Student: This site on Gsl3083, a protein from Gloeobacterales, mixes aromatic and aliphatic groups with charged side chains, mostly on loops. How can a minibinder cover the oily parts while still giving the charges water or a partner?

The target: MNQREFQKRLKALSDAQEGKFGYPFVSLRAIGEAFGLNTEQLTRYIEVEREAGRVVMNPIDEKTEENLPATLPALHLNDPDGTVHAYVSLALKP

The starting binder, of 90 residues: MSRREREELRRILREAERQIERGAEKVVLRFDNGTVIEIKAREITDEDDVGFARAVLIPLARRRGVRVTDETVDVINAILSRILEARRRQ

Structure prediction before any mutation:
């Protein structure tokens, strides 16, 4: 799957989800499961989208990460400042 | 944590509990800095929803200027758990 195909499928998934809890965030696990991607593959696609500025991602704090259900593992991404942060969701920019 | 911040969190928790008891569709958290976080109560159906909601709402609150301490996280988690508990008691 090339990056343009990833973008199209991600938009379709986001549109279908209707903003759970009233917020437009889609879980990274749900993306990986729907697209058949392992963690390494998913990370590469998401890093491209974030670097391009097409998605919003907010890092979670350590206390939240420690208390995540086993069914919602975090992805760890390298931020531009060189630190590693944990993420569970993204939102598409309009 | 300051006395003012502790008072803010207690107020938010009490107001959220009253909203939950009345069956509000949205549970509203109003921070002193003007930030408003709304939670659609009916979308909290199991522990996975609590976990995901916390994982989304905590960073969102921080991005919107809320000073997030461990106590802030505890209060938000308590509110989400109370929503789930209220749903299960019905």
């Amino acid at each position: 799957m090339n990056q343009r195909e990833f973008q199209k499928r991600l938009k379709a998934l986001s549109d279908a989800q209707e903003g759970k809890f009233g917020y437009p965030f889609v879980s990274l696990r749900a993306i990986g499961e729907a697209f058949g991607l392992n963690t390494e593959q998913l990370t590469r696609y998401i890093e491209v989208e974030r670097e391009a500025g097409r998605v919003v991602m907010n890092p979670i704090d350590e206390k939240t990460e420690e208390n995540l259900p086993a069914t919602l593992p975090a992805l760890h991404l390298n931020d531009p400042d060189g630190t590693v942060h944990a993420y569970v969701s993204l939102a598409l920019k309009p | 944590m300051s006395r003012r911040e502790r008072e803010e969190l207690r107020r938010i928790l009490r107001e959220a509990e009253r909203q939950i008891e009345r069956g509000a569709e949205k549970v509203v958290l109003r921070f002193d800095n003007g930030t408003v976080i709304e939670i659609k109560a009916r979308e909290i159906t199991d522990e996975d929803d609590v976990g995901f909601a916390r994982a989304v709402l905590i960073p969102l609150a921080r991005r919107r200027g809320v000073r997030v301490t461990d106590e802030t996280v505890d209060v938000i988690n308590a509110i989400l758990s109370r929503i789930l508990e209220a749903r299960r008691r019905q």

Tutor: We can follow changes to the binder, comparing each trial with the working design, the best so far. Every structure and outcome here comes from computation, and none from measurement.

Student: The first trial is D48->E/R54->F, in helix 2. D48 hydrogen-bonds to target T71, and R54 to the backbone of target N67. Is this tolerated without loss of predicted affinity?

Tutor: Yes, predicted affinity even improves, and both changes are kept. E48 forms a salt bridge with target R29, while F54 rests against target T64 and N67. The longer acid's reach or the ring's broad face could be responsible.

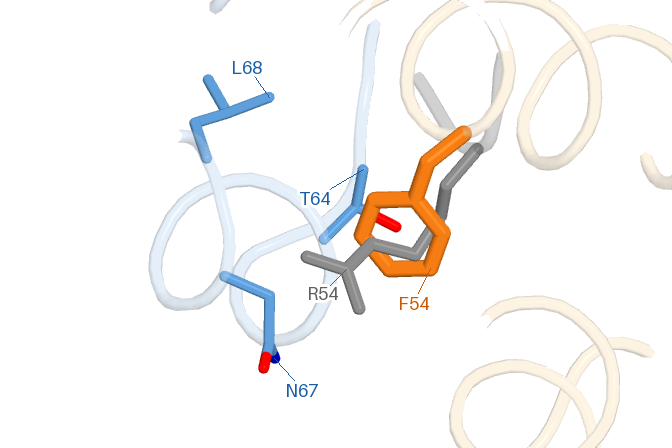
R54->F, with the old side chain in gray, the new one in orange, and target T64, N67 and L68 in blue. These views use one predicted model apiece and draw its polar contacts as dashes; some don't hold up in repeat predictions, and the text doesn't count them.

Student: In the same helix, F52 nestles among target F21, F25, V26, S27, L72 and S89, and L60 touches target Y23. Is the interaction likely to be reinforced by F52->W/L60->V?

Tutor: No, it is likely undermined severely. W52 adds target K20 and V88, and V60 still touches Y23, but binder E38 loses its hydrogen bond to Y23, and binder K40 and D49 leave target F21. The larger ring may displace its neighbors, or valine may be too short.

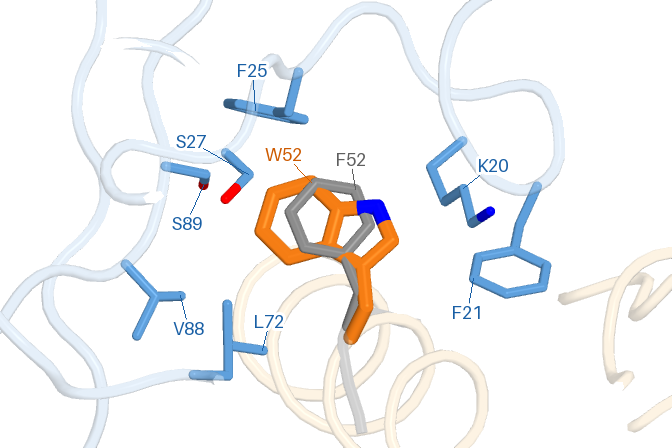
F52->W among target K20, F21, F25, S27, L72, V88 and S89.

Student: D49 pairs with target K20, F52 occupies that pocket, P59 touches target N58 and I60, and R63 hydrogen-bonds to N58. Does D49->E/F52->I/P59->S/R63->Y improve complementarity?

Tutor: No, predicted binding worsens greatly, and the binder cannot be placed reliably. Losing the aromatic ring is a plausible cause, though the changes cannot be separated.

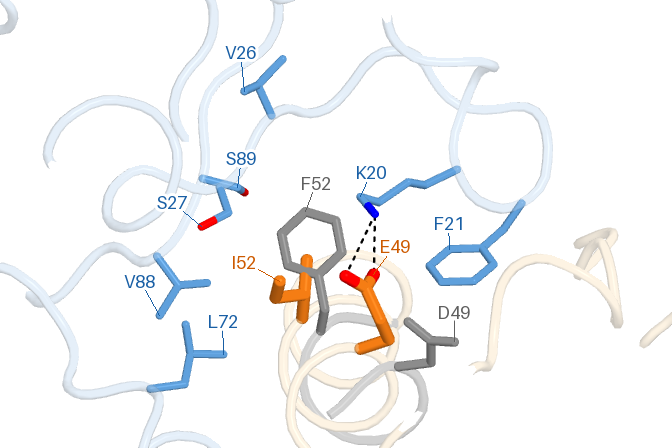
F52->I and D49->E near target K20, F21, S27 and L72.

Student: Loop residue E43 touches target K20 and bonds to the backbone of target F21. Would E43->P/P59->S, which also replaces the proline beside target N58, be a stronger or a weaker candidate?

Tutor: Much weaker, the prediction suggests, with no dependable bound arrangement. Proline might distort the loop, or serine might be too small and polar for position 59.

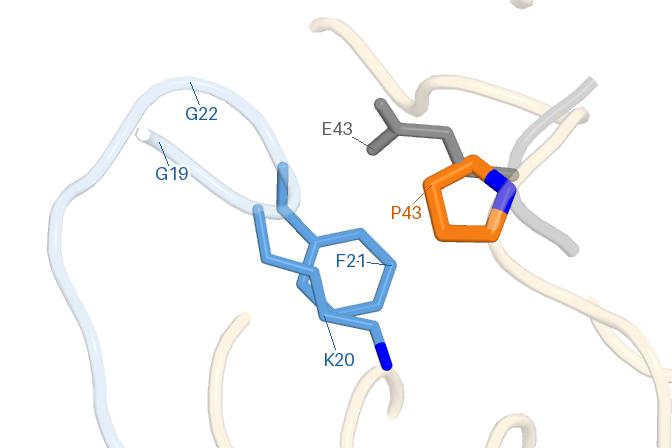
E43->P beside target G19, K20, F21 and G22.

Student: In strand 2, the backbone of E38 bonds to target Y23, while V56 in helix 2 touches target F25. Briefly: E38->A/V56->L and binding?

Tutor: The pair is predicted to impair it. A38 keeps the backbone bond and L56 reaches both Y23 and F25, but binder F52 loses F25. Leucine may crowd the space it shares with F52.

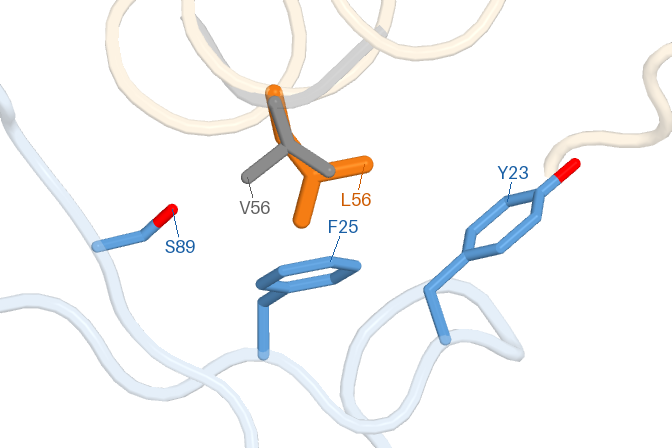
V56->L with target Y23, F25 and S89.

Student: E43->D/P59->T alters the residues facing target K20 and F21, and target N58 and I60, respectively. Is it tolerated without loss of modelled affinity?

Tutor: No, modelled affinity drops. D43 loses the bond to F21, T59 touches only N58, and binder R63 no longer bonds to N58. Threonine's hydroxyl may suit this spot poorly, but the pair leaves the cause open.

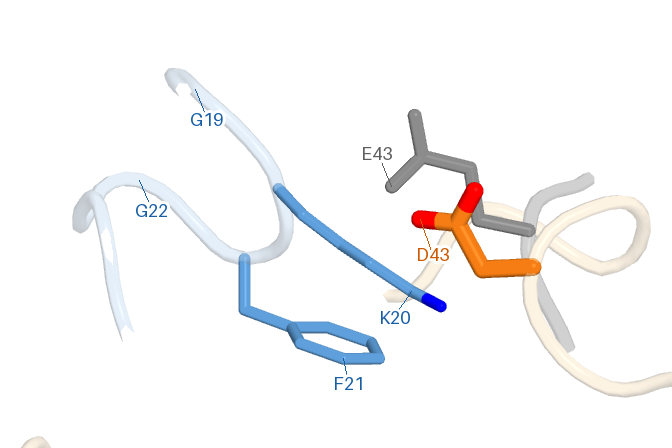
E43->D against the target loop from G19 to G22.

Student: I58, in helix 2, leans on target T64. Is the interaction likely to be reinforced by I58->V?

Tutor: Yes, it is likely reinforced, and V58 joins the working design. It only grazes target D61 and T64, so the contacts don't explain the gain. Perhaps less bulk lets the helix settle.

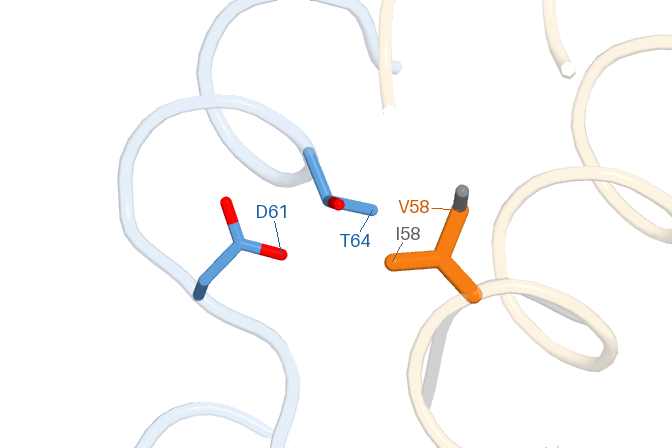
I58->V next to target D61 and T64.

Student: E43 still lies against target K20 and F21, and E47 in helix 2 just brushes target P69. Does E43->D/E47->Y improve complementarity?

Tutor: No, predicted binding is about unchanged, and neither is kept. Y47 finds no lasting partner, and here D43 retains the bond to F21. That points toward T59 as the earlier problem.

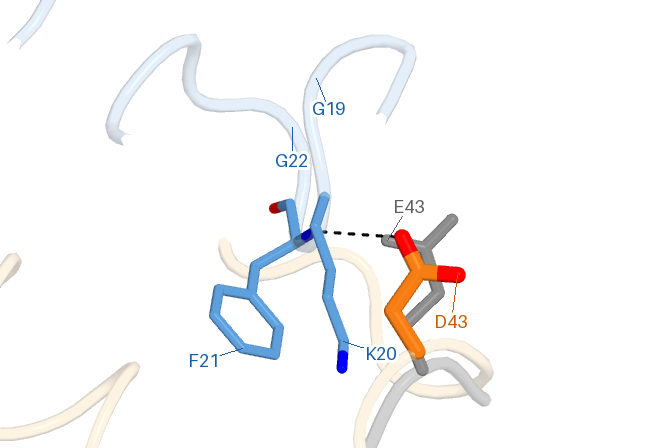
E43->D alongside target G19, K20, F21 and G22.

Student: Loop residue I44 touches target F21, and P59 meets target N58 and I60. Would I44->F/P59->V be a stronger or a weaker candidate?

Tutor: Stronger, it seems from the prediction, so both carry forward. F44 lies against F21, which binder E43 leaves, and V59 touches N58. Binder K40 gains a hydrogen bond to the backbone of target G19. Aromatic packing may help, as may replacing a helical proline with a nonpolar residue that has a backbone NH.

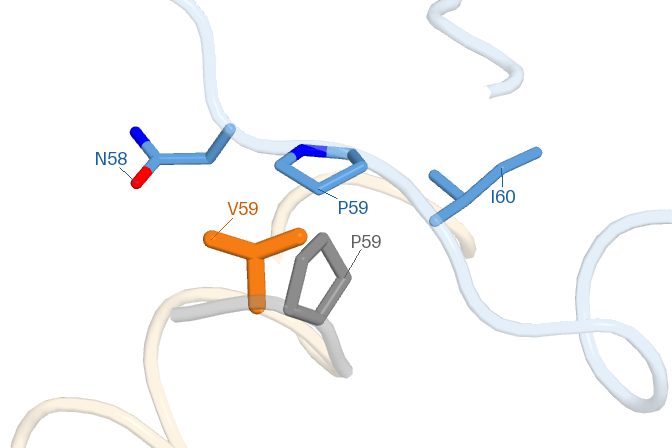
P59->V facing target N58, P59 and I60.

Student: I39 in strand 2 grazes target Y23, and L60 now covers target Y23 and F25. Briefly: I39->F/L60->A and binding?

Tutor: They are expected to impair it badly. F39 only skims target F21 and Y23, and A60 makes no stable contact. Uncovering the rings probably costs most.

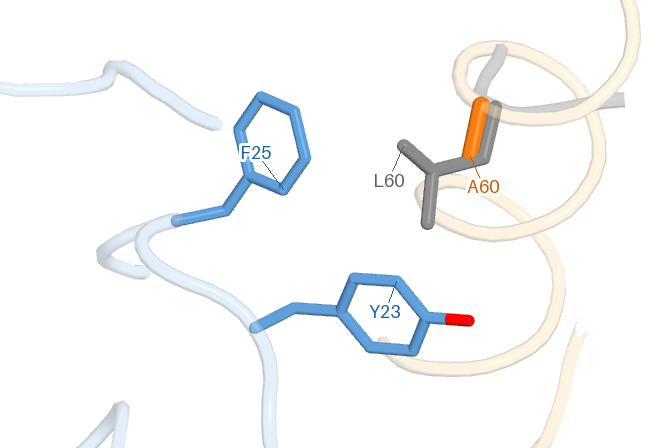
L60->A opposite target Y23 and F25.

Student: Is L60->A alone, trimming that leucine on target Y23 and F25, tolerated without loss of predicted affinity?

Tutor: No, predicted affinity falls steeply, so this change is damaging by itself. Alanine reaches neither ring, and binder V73 and D74 lose target K63. A long nonpolar side chain here may help seat the whole binder.

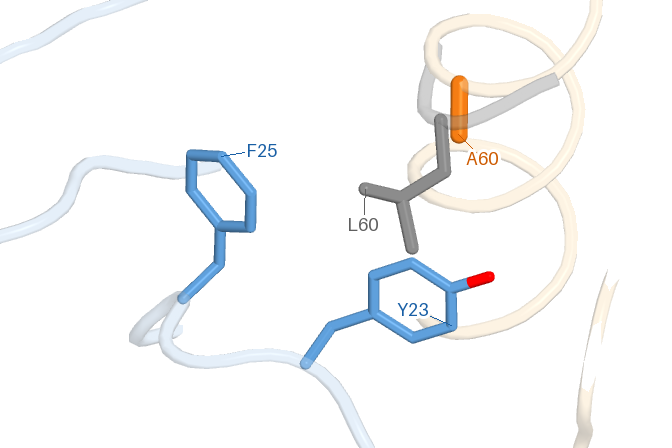
L60->A alone, with target Y23 and F25.

Student: I37 in strand 2 brushes target Y23, E48 touches target R29, F54 covers target T64, N67 and L68, and V56 meets target F25. Is I37->V/E48->D/F54->Q/V56->F likely to reinforce the interaction?

Tutor: No, it likely undermines it greatly. Yet D48 bonds to target R29 and T71, Q54 bonds to N67, and F56 adds Y23, while V37 loses touch. The new polar bonds may fail to offset a lost ring at 54 or crowding at 56.

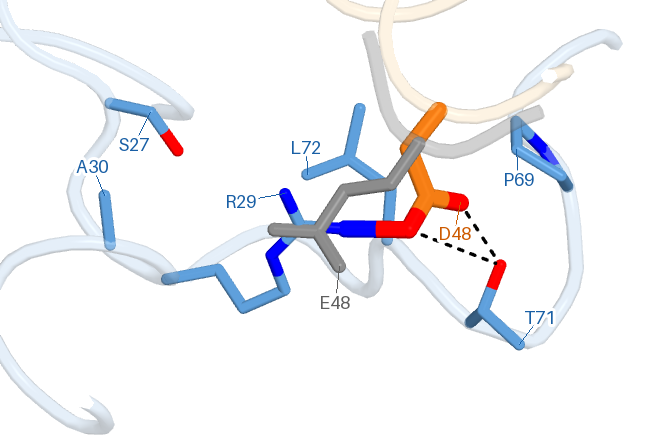
E48->D near target R29, T71 and L72.

Student: M1, at the binder's tip, has no regular contact with the target. Does M1->S improve complementarity?

Tutor: No, computed binding is essentially unchanged, and M1 stays. Serine finds no partner either, presumably being too far away.

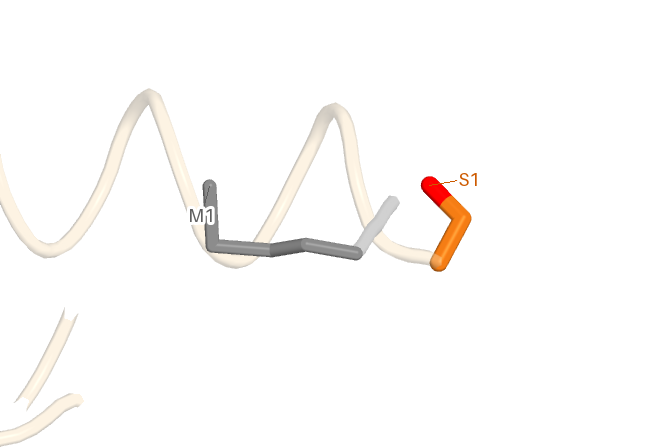
M1->S, with the old binder overlaid on the new pose and no target residue near enough to draw.

Student: In helix 2, L57 touches target Y23 and R62 forms a salt bridge with target D61. Would L57->F/R62->M be a stronger or a weaker candidate?

Tutor: Far weaker, by the prediction. Neither new residue holds a contact, and binder D74 loses its bridge to target K63. The missing charge pairs or an ill-fitting ring at 57 could explain it.

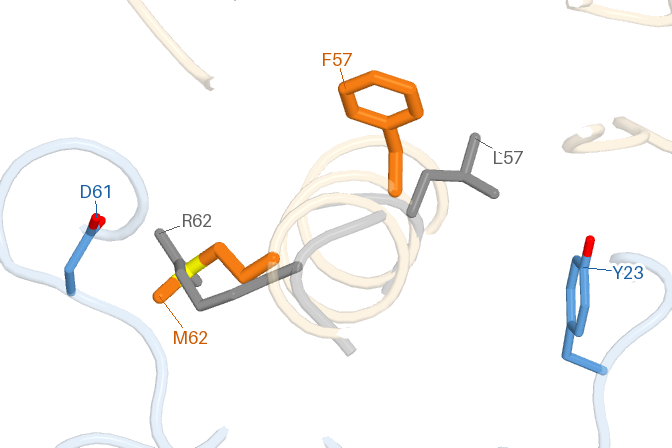
R62->M and L57->F with target D61 and Y23.

Student: K40 bonds to target G19, and G51 in helix 2 skims target L68, P69 and L72. In helix 3, D74 pairs with target K63 and N77 bonds to target N67. Briefly: K40->E/G51->E/D74->E/N77->E and binding?

Tutor: They impair predicted binding severely, leaving no trustworthy complex to inspect. Glutamate may not fit where glycine sits, and so much added negative charge may be costly to bury.

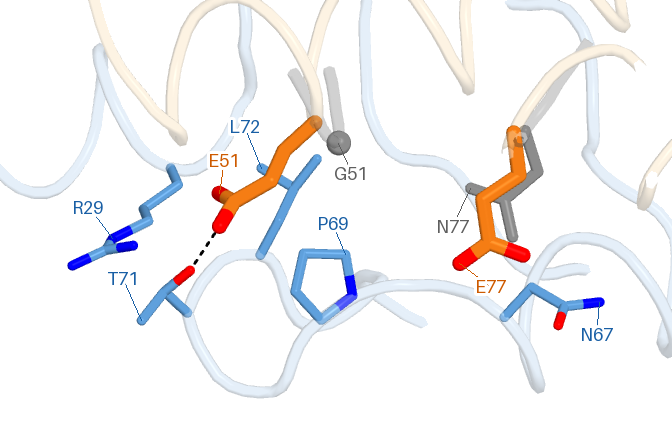
G51->E and N77->E near target N67, P69 and L72.

Student: E38 bonds to target Y23, K40 and F52 both touch target F21, and V73 in helix 3 meets target K63. Is E38->L/K40->W/F52->K/V73->I tolerated without loss of expected affinity?

Tutor: No, expected affinity drops sharply, and the binder's placement is uncertain. Putting lysine's charge into the largely nonpolar pocket is the natural suspect, though it isn't tested alone.

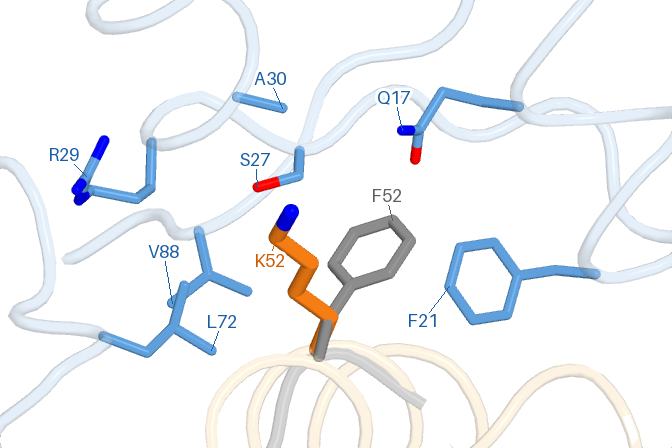
F52->K, overlaid on the earlier design's pose, among target F21, S27, R29, L72 and V88.

Student: K40 contacts target G19 and F21, L57 touches target Y23, L60 covers target Y23 and F25, and D70 in helix 3 meets target K63. Is K40->V/L57->A/L60->M/D70->N likely to reinforce the interaction?

Tutor: Yes, it is likely reinforced, and all four enter the working design. V40 lies on target F21 and G22, M60 spans both rings, N70 keeps K63, and A57 loses contact. Binder F52 gains target L72 and V88. Smaller or more flexible side chains may let it seat better, but no single change can take the credit.

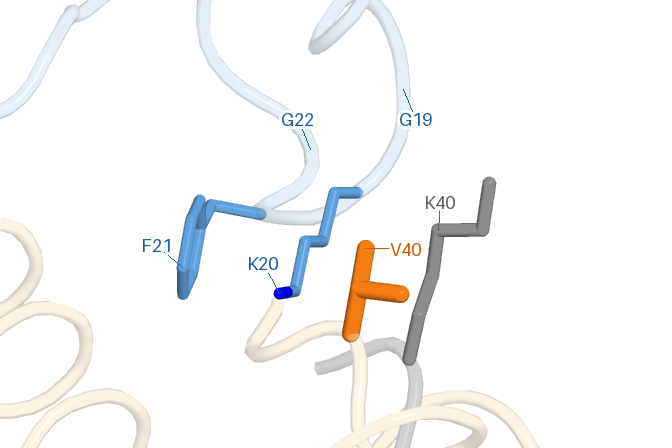
K40->V beside target G19, K20, F21 and G22.

Student: V73 rests against target K63, and D74 pairs with that lysine's charge. Does V73->L/D74->E improve complementarity?

Tutor: No, modelled binding worsens greatly. L73 still touches K63, but E74 loses the salt bridge, binder N77 its bond to target N67, and binder F54 its contact with target L68. Longer side chains may push helix 3 out of position.

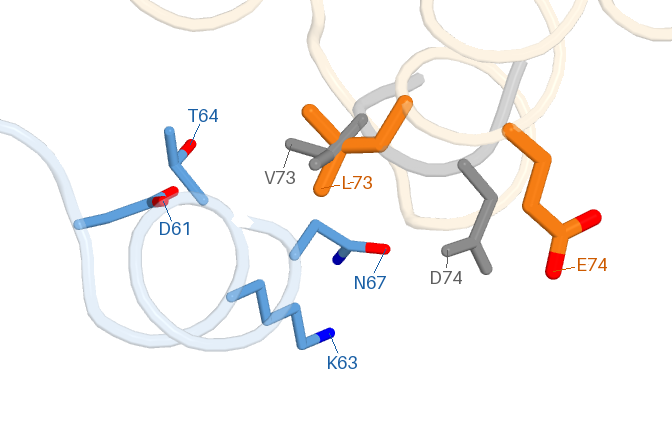
V73->L/D74->E near target D61, K63, T64 and N67.

Student: Which design is best overall?

Tutor: The one carrying K40->V/I44->F/D48->E/R54->F/L57->A/I58->V/P59->V/L60->M/D70->N. It is predicted to bind far better than the start, with a confidently modelled interface.

Its sequence: MSRREREELRRILREAERQIERGAEKVVLRFDNGTVIEIVAREFTDEEDVGFAFAVAVVMARRRGVRVTNETVDVINAILSRILEARRRQ

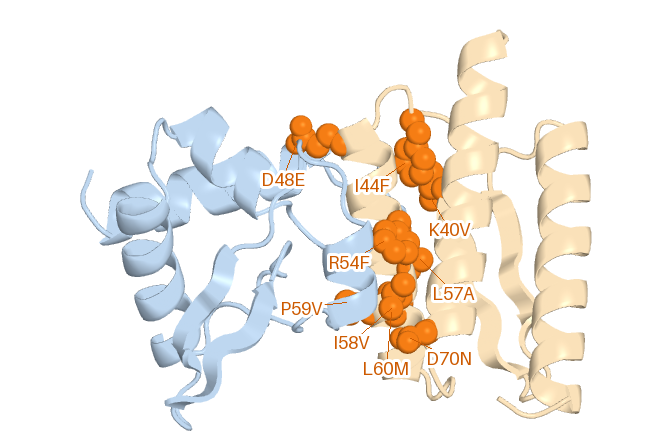
The final complex, with the target pale blue, the binder pale orange, and side chains that differ from the start as orange spheres.

Student: So what does this target want from a binder?

Tutor: The predictions favor a closely fitted nonpolar center. Binder F52 fills the pocket by target F21 and F25, while binder V40, F44 and A53 surround F21. A long side chain at 60, leucine or methionine, covers target Y23 and F25. Binder F54 lies over target T64, N67 and L68, and compact valines suit 56, 58 and 59.

Around that center, they favor polar partners with suitable reach. Binder E48, D49, R62 and D74 pair with target R29, K20, D61 and K63, respectively. Binder N77 hydrogen-bonds to target N67, and the binder backbone at 38 to target Y23.

They disfavor alanine at 60 most clearly. From combined changes, and so less certainly, they also argue against replacing F52, enlarging 56, putting a small polar residue at 59, or lengthening 73 and 74.